Q: Here is the target, a bacterial heavy metal transport/detoxification protein, or possibly one domain of it: MKYIFDVPDVSCGHCKMRIESALGKESEVTSCNVDIEAKTAEVESSLDADQLIHLIDEAGYDATLKA

And here is the starting design, a 92-residue minibinder: GPAGEHYSPREALKAGNKALDEVVKESEGKLSDEETARLVKDRLAEYLGVESEKGMKSAARALMSQFLKVFPDAPKSSLAYRVFTQVYEMAN

This is the structural model for those sequences.
């Protein structure tokens, strides 16, 4: 499934790299792209949204599923 | 303060990430690691409600511990690694 999260505290390339690295460690995450200007994370995964939010939270960022 | 002293390592990392990003953005990336770390340390204290040297040691430890837990293979050359390490060293 493809998810889009709002990640309001992302504002630089370091934030992008950290989130993509944290999610890229998971075998169930097949793609992750953080858009710094939109402040979004687009994630393809078999994990559910709450699991993905928890992984992003552990990396130090708040995330909410974009409607 | 007493109301703001209770935080998890995850909350410390969130505060550290926010502080780092703000300082880098405001300085336009022109500050040294040491200058960046000093400003990050002050903002970390503000965001976590830390008012004492002992509290700052705990906050810096929580930040570094959570960072390394999530990013055990972080390159030592990465900005977060360099700055958070210096925040830890300044507090301890």

Where do they meet?

A: All structures and binding outcomes here are computed from models, not measured. On binder helix 1, Arg10 forms a salt bridge with target Asp57, and Lys14 with target Asp57 and Asp62. Binder Leu13 and Asn17 lie against target Ala59 and Gly60, while binder Asp21 hydrogen-bonds to target Ser11.

On binder helix 3, Gln66 and Val70 meet target Glu58. Phe71, in the following loop, rests on target Arg18, Ala22 and Ala59, and Leu79 on binder helix 4 touches target His14.

Q: What do the binder mutations Leu20Glu and Val24Leu do?

A: Predicted affinity rises, and this variant becomes the current lead. Neither helix 1 position had a lasting target contact. Leu24 still has none, but Glu20 forms a salt bridge with target Arg18. That charge pair is the likely reason, though the mutations are not separated here.

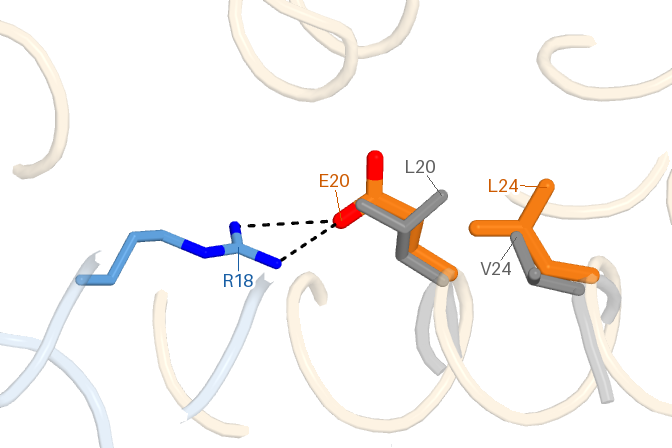
Leu20Glu and Val24Leu near target Arg18, with old side chains gray, new ones orange and target residues blue. Throughout, dashed lines are the polar contacts of just the one model drawn; the text counts only contacts that most of the models share.

Q: What about Glu20Pro, Gln66His, Lys69Glu and Val70Ala?

A: The modelled interaction gets much weaker, with no reliable pose. In the lead, binder Glu20 pairs with target Arg18, binder Gln66 hydrogen-bonds to the backbone of target Glu58, and binder Val70 covers target Glu58 and Ala59. Proline may also distort helix 1, but no single mutation can be blamed.

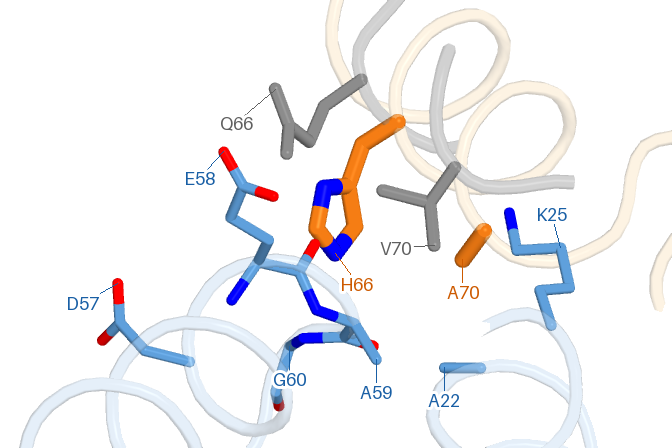
Val70Ala and Gln66His overlaid on the lead's pose, near target Lys25, Glu58 and Ala59.

Q: And Glu20Ile alone?

A: It is predicted to bind more weakly. The salt bridge to target Arg18 gives way to a glancing contact. This suggests that the charge matters while binder Glu20 is that arginine's only salt-bridge partner.

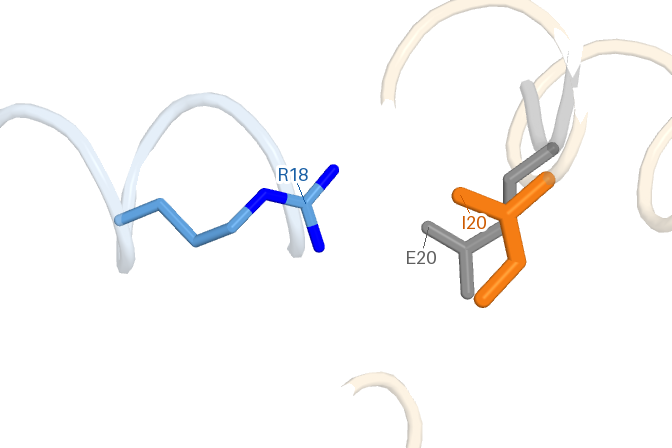
Glu20Ile beside target Arg18.

Q: How do Lys14Arg, Lys69Ile, Phe71Leu and Leu79Glu fare?

A: Predicted affinity falls sharply. The variant alters binder Lys14's salt bridges, Phe71's packing and Leu79's contact with target His14 all at once. Its placement is uncertain, so the new contacts are unknown.

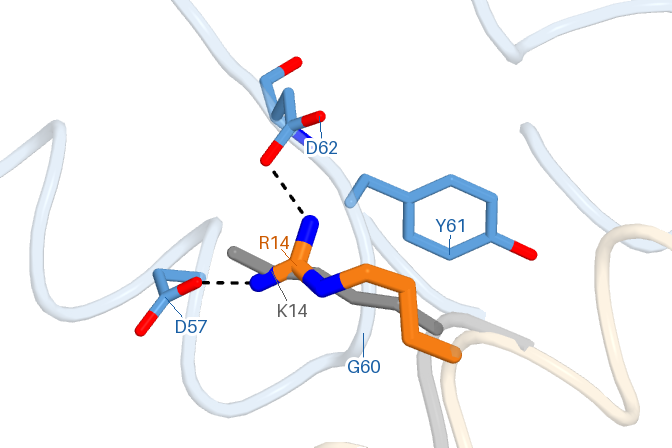
Lys14Arg near target Asp57, Gly60, Tyr61 and Asp62.

Q: What happens with Ser77Thr?

A: Predicted affinity is essentially unchanged, and the lead keeps Ser77. Neither side chain at this loop position makes a persistent target contact.

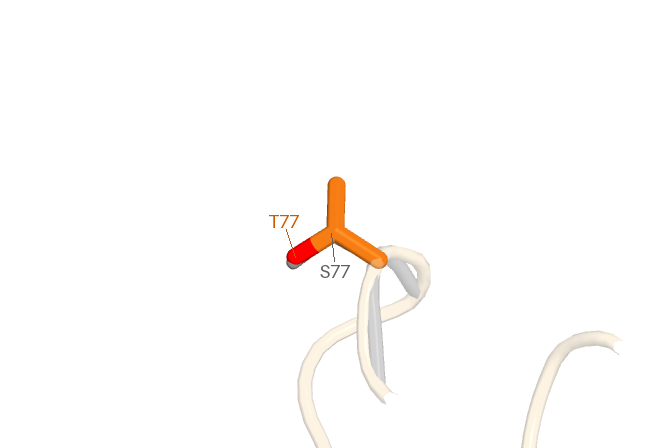
Ser77Thr, with no target residue close enough to draw.

Q: And Phe71Ile?

A: This variant is predicted to bind far more weakly. In the lead, binder Phe71 lies against target Arg18 and Ala22, whereas isoleucine yields no dependable complex. Both are hydrophobic, so the size and flat shape of the ring probably matter.

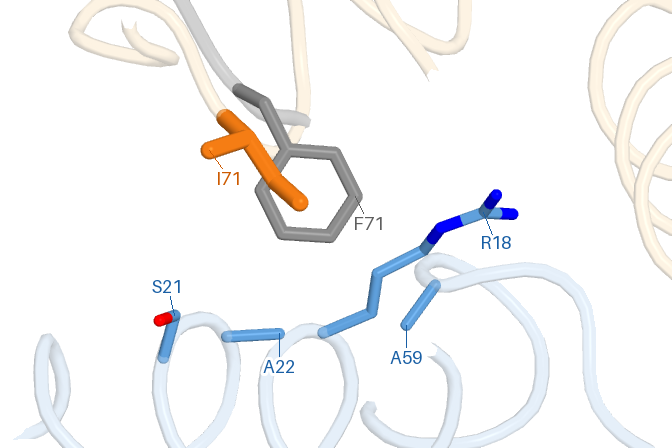
Phe71Ile near target Arg18, Ser21, Ala22 and Ala59.

Q: What comes of Arg10Val, Lys14Arg, Asp21Asn and Ala80Glu?

A: Predicted affinity falls steeply, and the binder has no clear placement. Valine cannot keep binder Arg10's salt bridge to target Asp57, which may contribute. However, the residues contacting target Asp62 and Ser11 change too.

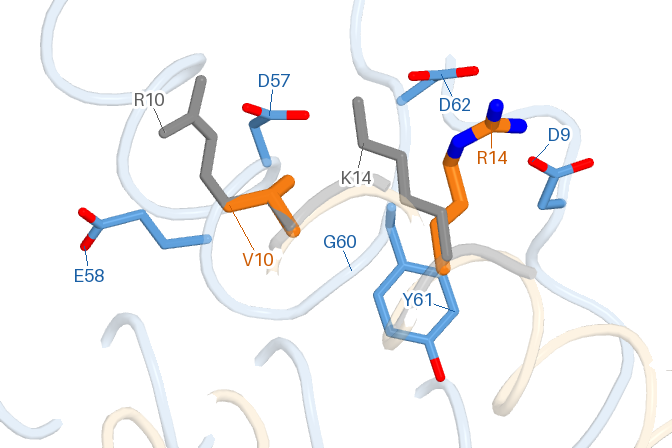
Lys14Arg and Arg10Val near target Asp57, Glu58 and Asp62.

Q: How about Glu20Pro, Phe71Tyr, Pro72Ile and Leu79Asn?

A: Together they make the modelled interaction much weaker. Two partners of target Arg18, binder Glu20 and Phe71, are replaced, along with the leucine on target His14. Without a trustworthy pose, those changes cannot be told apart from possible backbone effects of adding and removing proline.

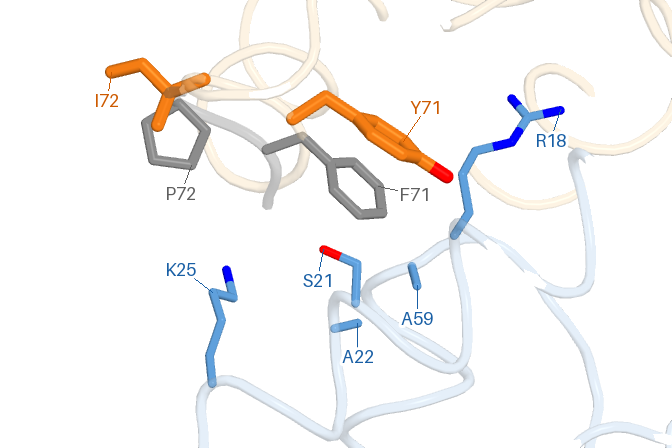
Phe71Tyr and Pro72Ile overlaid on the lead's pose, near target Arg18, Ala22 and Lys25.

Q: What do Lys14Leu and Phe84Tyr do?

A: The pair is predicted to bind much more weakly, with no settled pose. Binder Lys14 bridges target Asp57 and Asp62, while Phe84 on binder helix 4 only grazes target Arg18. Losing the positive charge is the likelier cause, although it is not isolated.

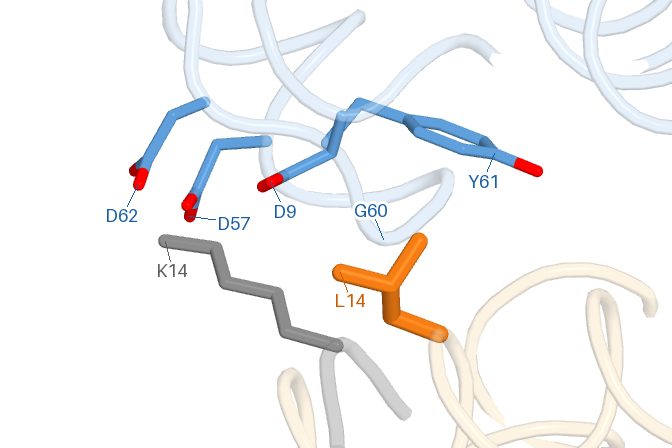
Lys14Leu near target Asp9, Asp57 and Asp62.

Q: And Lys14Leu with Glu20Tyr, Phe71Met and Leu79Arg?

A: Predicted affinity falls a long way. No reliable complex emerges, plausibly because the salt bridges from binder positions 14 and 20 are removed while two packing residues also change.

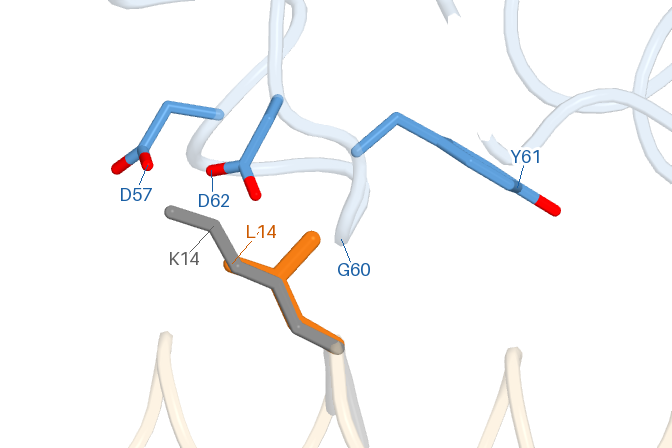
Lys14Leu overlaid on the lead's pose, near target Asp57, Gly60, Tyr61 and Asp62.

Q: What about Glu20Leu, Arg43Lys, Lys69Ser and Thr85Ser?

A: The modelled interaction gets far weaker, and the pose becomes uncertain. Leucine cannot form the salt bridge to target Arg18. Yet in the lead, binder Lys69 only brushes target Glu58, and binder Arg43 and Thr85 have no stable target contact, so the contacts do not fully explain so large a drop.

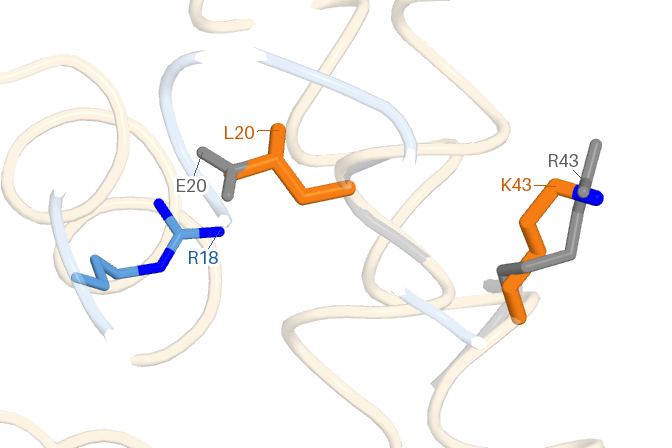
Glu20Leu and Arg43Lys, shown with target Arg18.

Q: How do Arg10Gln and Ala80Lys turn out?

A: The variant is predicted to bind much more weakly, without a convincing pose. Glutamine lacks the charge that pairs binder Arg10 with target Asp57, and lysine at binder position 80 would put a positive charge near target Arg18. Either could hurt.

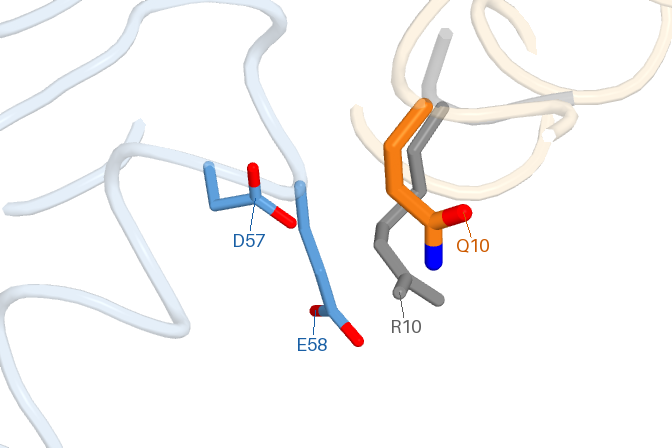
Arg10Gln beside target Asp57 and Glu58.

Q: What does Val70Leu do?

A: Predicted affinity falls sharply. At the end of binder helix 3, Val70 fits against target Glu58 and Ala59, and its backbone hydrogen-bonds to target Lys25. The leucine variant cannot be placed reliably, which suggests that a longer, differently branched side chain fits poorly.

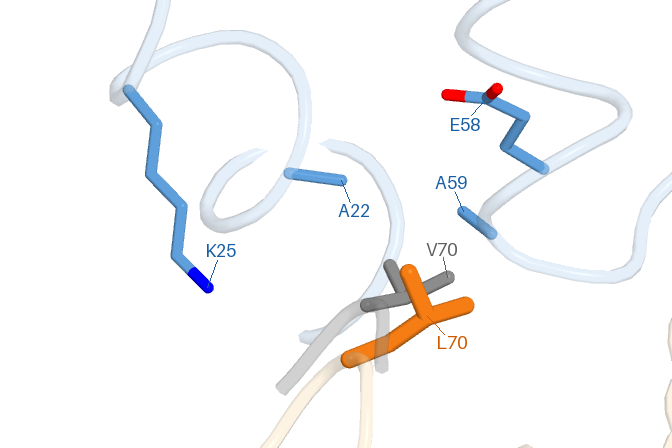
Val70Leu near target Ala22, Lys25, Glu58 and Ala59.

Q: And Lys14Glu, Asn17Gln, Phe71Leu and Phe84Glu?

A: The modelled interaction gets much weaker, leaving no credible pose. Binder Glu14 would face target Asp57 and Asp62, probably repelling them. Lengthening binder Asn17 could also upset its hydrogen bonds to target Arg18 and the backbone of target Ala59 and Gly60, and the binder loses its Phe71 ring. The causes remain entangled.

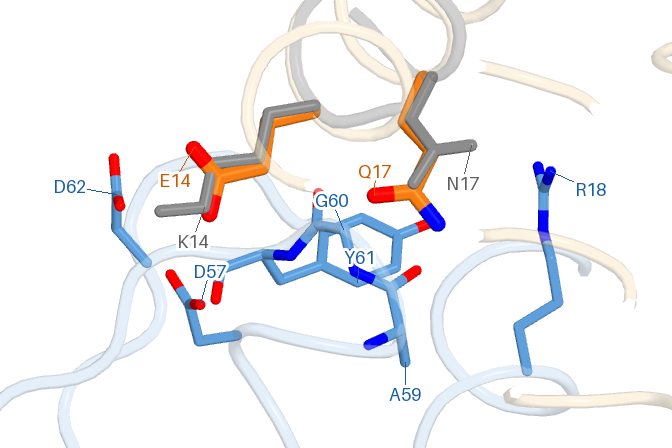
Lys14Glu and Asn17Gln overlaid on the lead's pose, near target Arg18, Asp57, Ala59, Gly60 and Asp62.

Q: What happens with Ala80Asp?

A: Predicted affinity rises greatly, making this the current lead. On binder helix 4, Ala80 scarcely reached target Arg18, whereas Asp80 forms a salt bridge with it, the probable source of the gain. Binder Asn17 now also leans on that arginine, and binder Asp21 on target Cys12. The rise comes despite binder Asn17 losing its hydrogen bond to target Gly60 and binder Glu11 approaching the like-charged target Asp57.

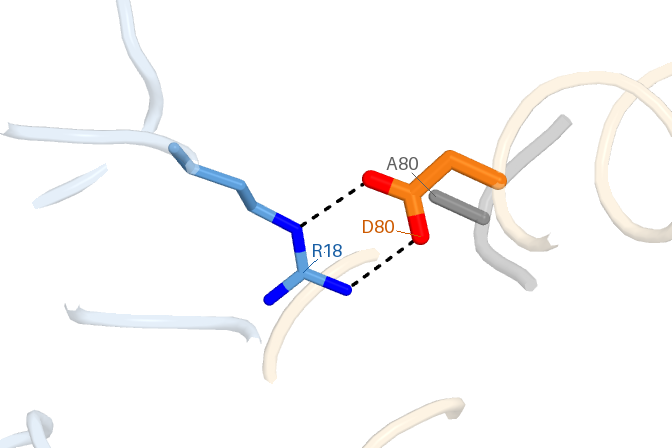
Ala80Asp beside target Arg18.

Q: And Asp21Asn alone?

A: The variant is predicted to bind more weakly. In the current lead, binder Asp21 touches target Cys12 and forms a salt bridge with target Arg18; asparagine keeps only a hydrogen bond to the arginine. Binder Asn17 also trades its hydrogen bond to target Arg18 for one to the backbone of target Gly60. The charge seems useful in these surroundings.

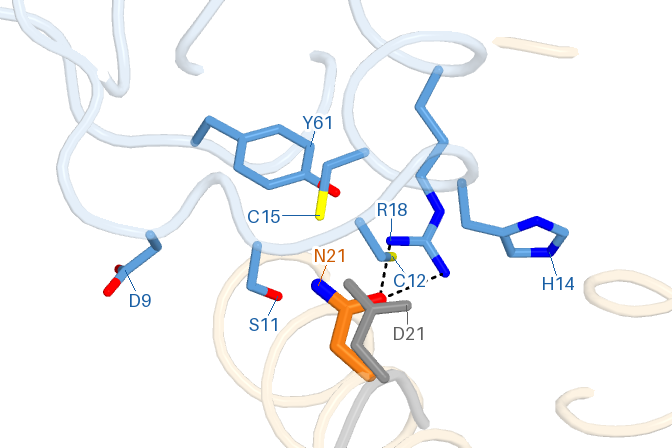
Asp21Asn near target Ser11, Cys12, Cys15 and Arg18.

Q: How does Lys76Pro fare?

A: The modelled interaction stays about the same, so the current lead retains Lys76. This binder loop position has no consistent target contact with either residue, and it appears to tolerate proline.

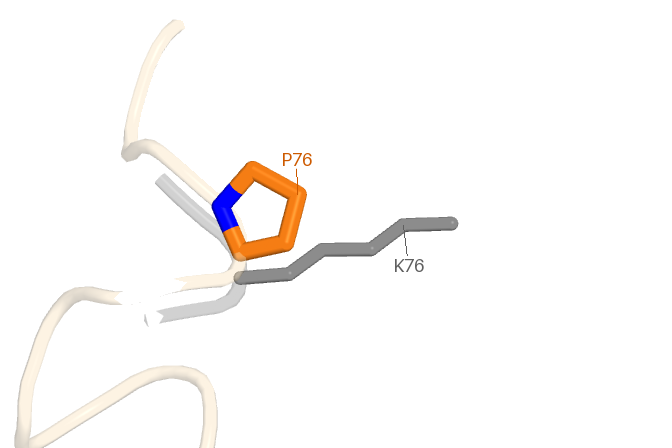
Lys76Pro, with no target residue near enough to show.

Q: What about Glu20Leu, Asp21Asn, Tyr47His and Phe67Trp?

A: The modelled interaction gets stronger, and all four pass into the current lead. Binder positions 20 and 21 both give up salt bridges to target Arg18: Leu20 just skims it, while Asn21 hydrogen-bonds to it and to target Ser11. Binder Asn17 loses its hydrogen bond to the arginine, but Asp80 keeps its salt bridge.

Binder positions 47 and 67, on helices 2 and 3, have no lasting target contact before or after. Binder Glu11 no longer sits close to target Asp57, which may help, but the contacts do not clearly explain the gain.

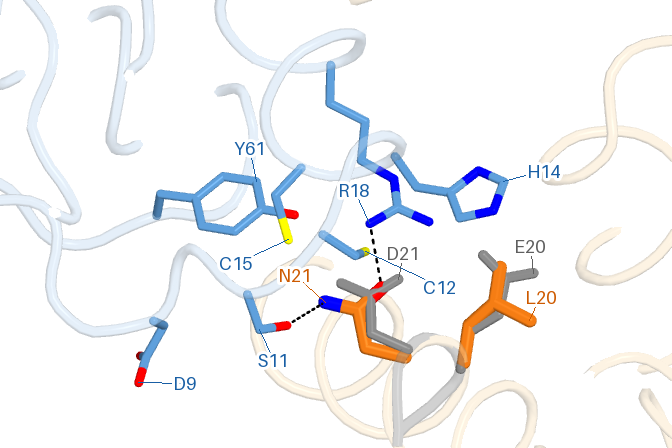
Asp21Asn and Glu20Leu near target Ser11, Cys12, His14 and Arg18.

Q: What do Pro2Gly, Asn21Asp, Leu24Val and Trp67Phe do?

A: Predicted affinity falls steeply, and the current lead stands. Binder Asp21 swaps the asparagine's hydrogen bonds for a salt bridge to target Arg18 and contact with target Cys12. Binder Leu24, which in this lead rests against target His14, becomes a valine that hardly reaches it. Binder positions 2 and 67 make no lasting target contact either way. The lost packing may contribute, as may an indirect effect of removing the tryptophan, but neither is isolated.

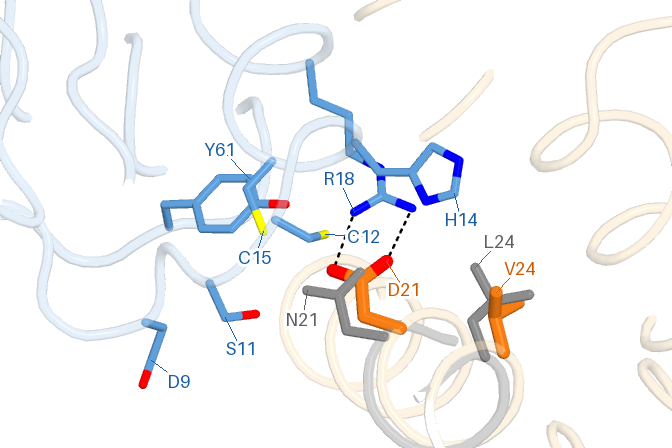
Asn21Asp and Leu24Val near target Ser11, Cys12, His14 and Arg18.

Q: Which design comes out best overall?

A: The current lead, which is predicted to bind far more tightly than the starting design and has a confidently modelled interface. It carries Asp21Asn, Val24Leu, Tyr47His, Phe67Trp and Ala80Asp, with position 20 back to leucine. Its sequence is: GPAGEHYSPREALKAGNKALNEVLKESEGKLSDEETARLVKDRLAEHLGVESEKGMKSAARALMSQWLKVFPDAPKSSLDYRVFTQVYEMAN

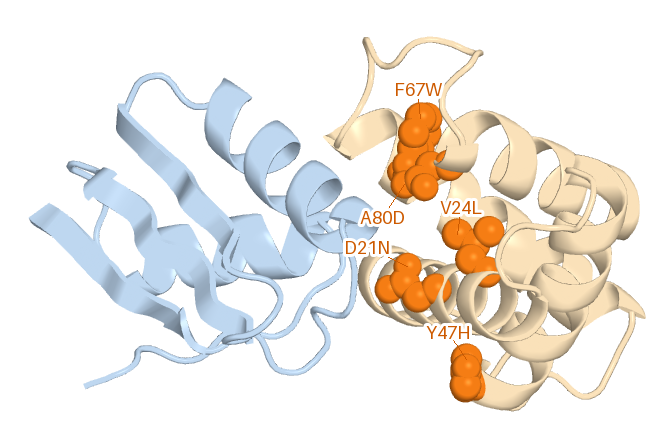
The whole final complex, with the target pale blue, the binder pale orange and side chains that differ from the start as orange spheres.

Q: So what does this target want from a binder?

A: The predictions favor an acidic partner for target Arg18, best supplied by Asp80 on binder helix 4. With that present, binder positions 20 and 21 can be neutral, at least alongside His47 and Trp67. Opposite the acidic patch of target Asp57, Glu58 and Asp62, they favor positive side chains: binder Arg10, Lys14 and Lys69 all form salt bridges there.

Shape appears to matter too. The models prefer a compact valine at binder position 70 and the phenylalanine ring at 71, since a single hydrophobic swap at either sharply lowers predicted affinity. The best design also sets binder Leu24 and Leu79 against target His14 and binder Leu13 against target Ala59 and Gly60, while the amides of binder Asn17, Asn21 and Gln66 supply hydrogen bonds.

The predictions argue against removing the positive charge at binder position 10 or 14, putting proline at 20, or placing lysine at 80 beside target Arg18, though each of those warnings rests on variants with several mutations.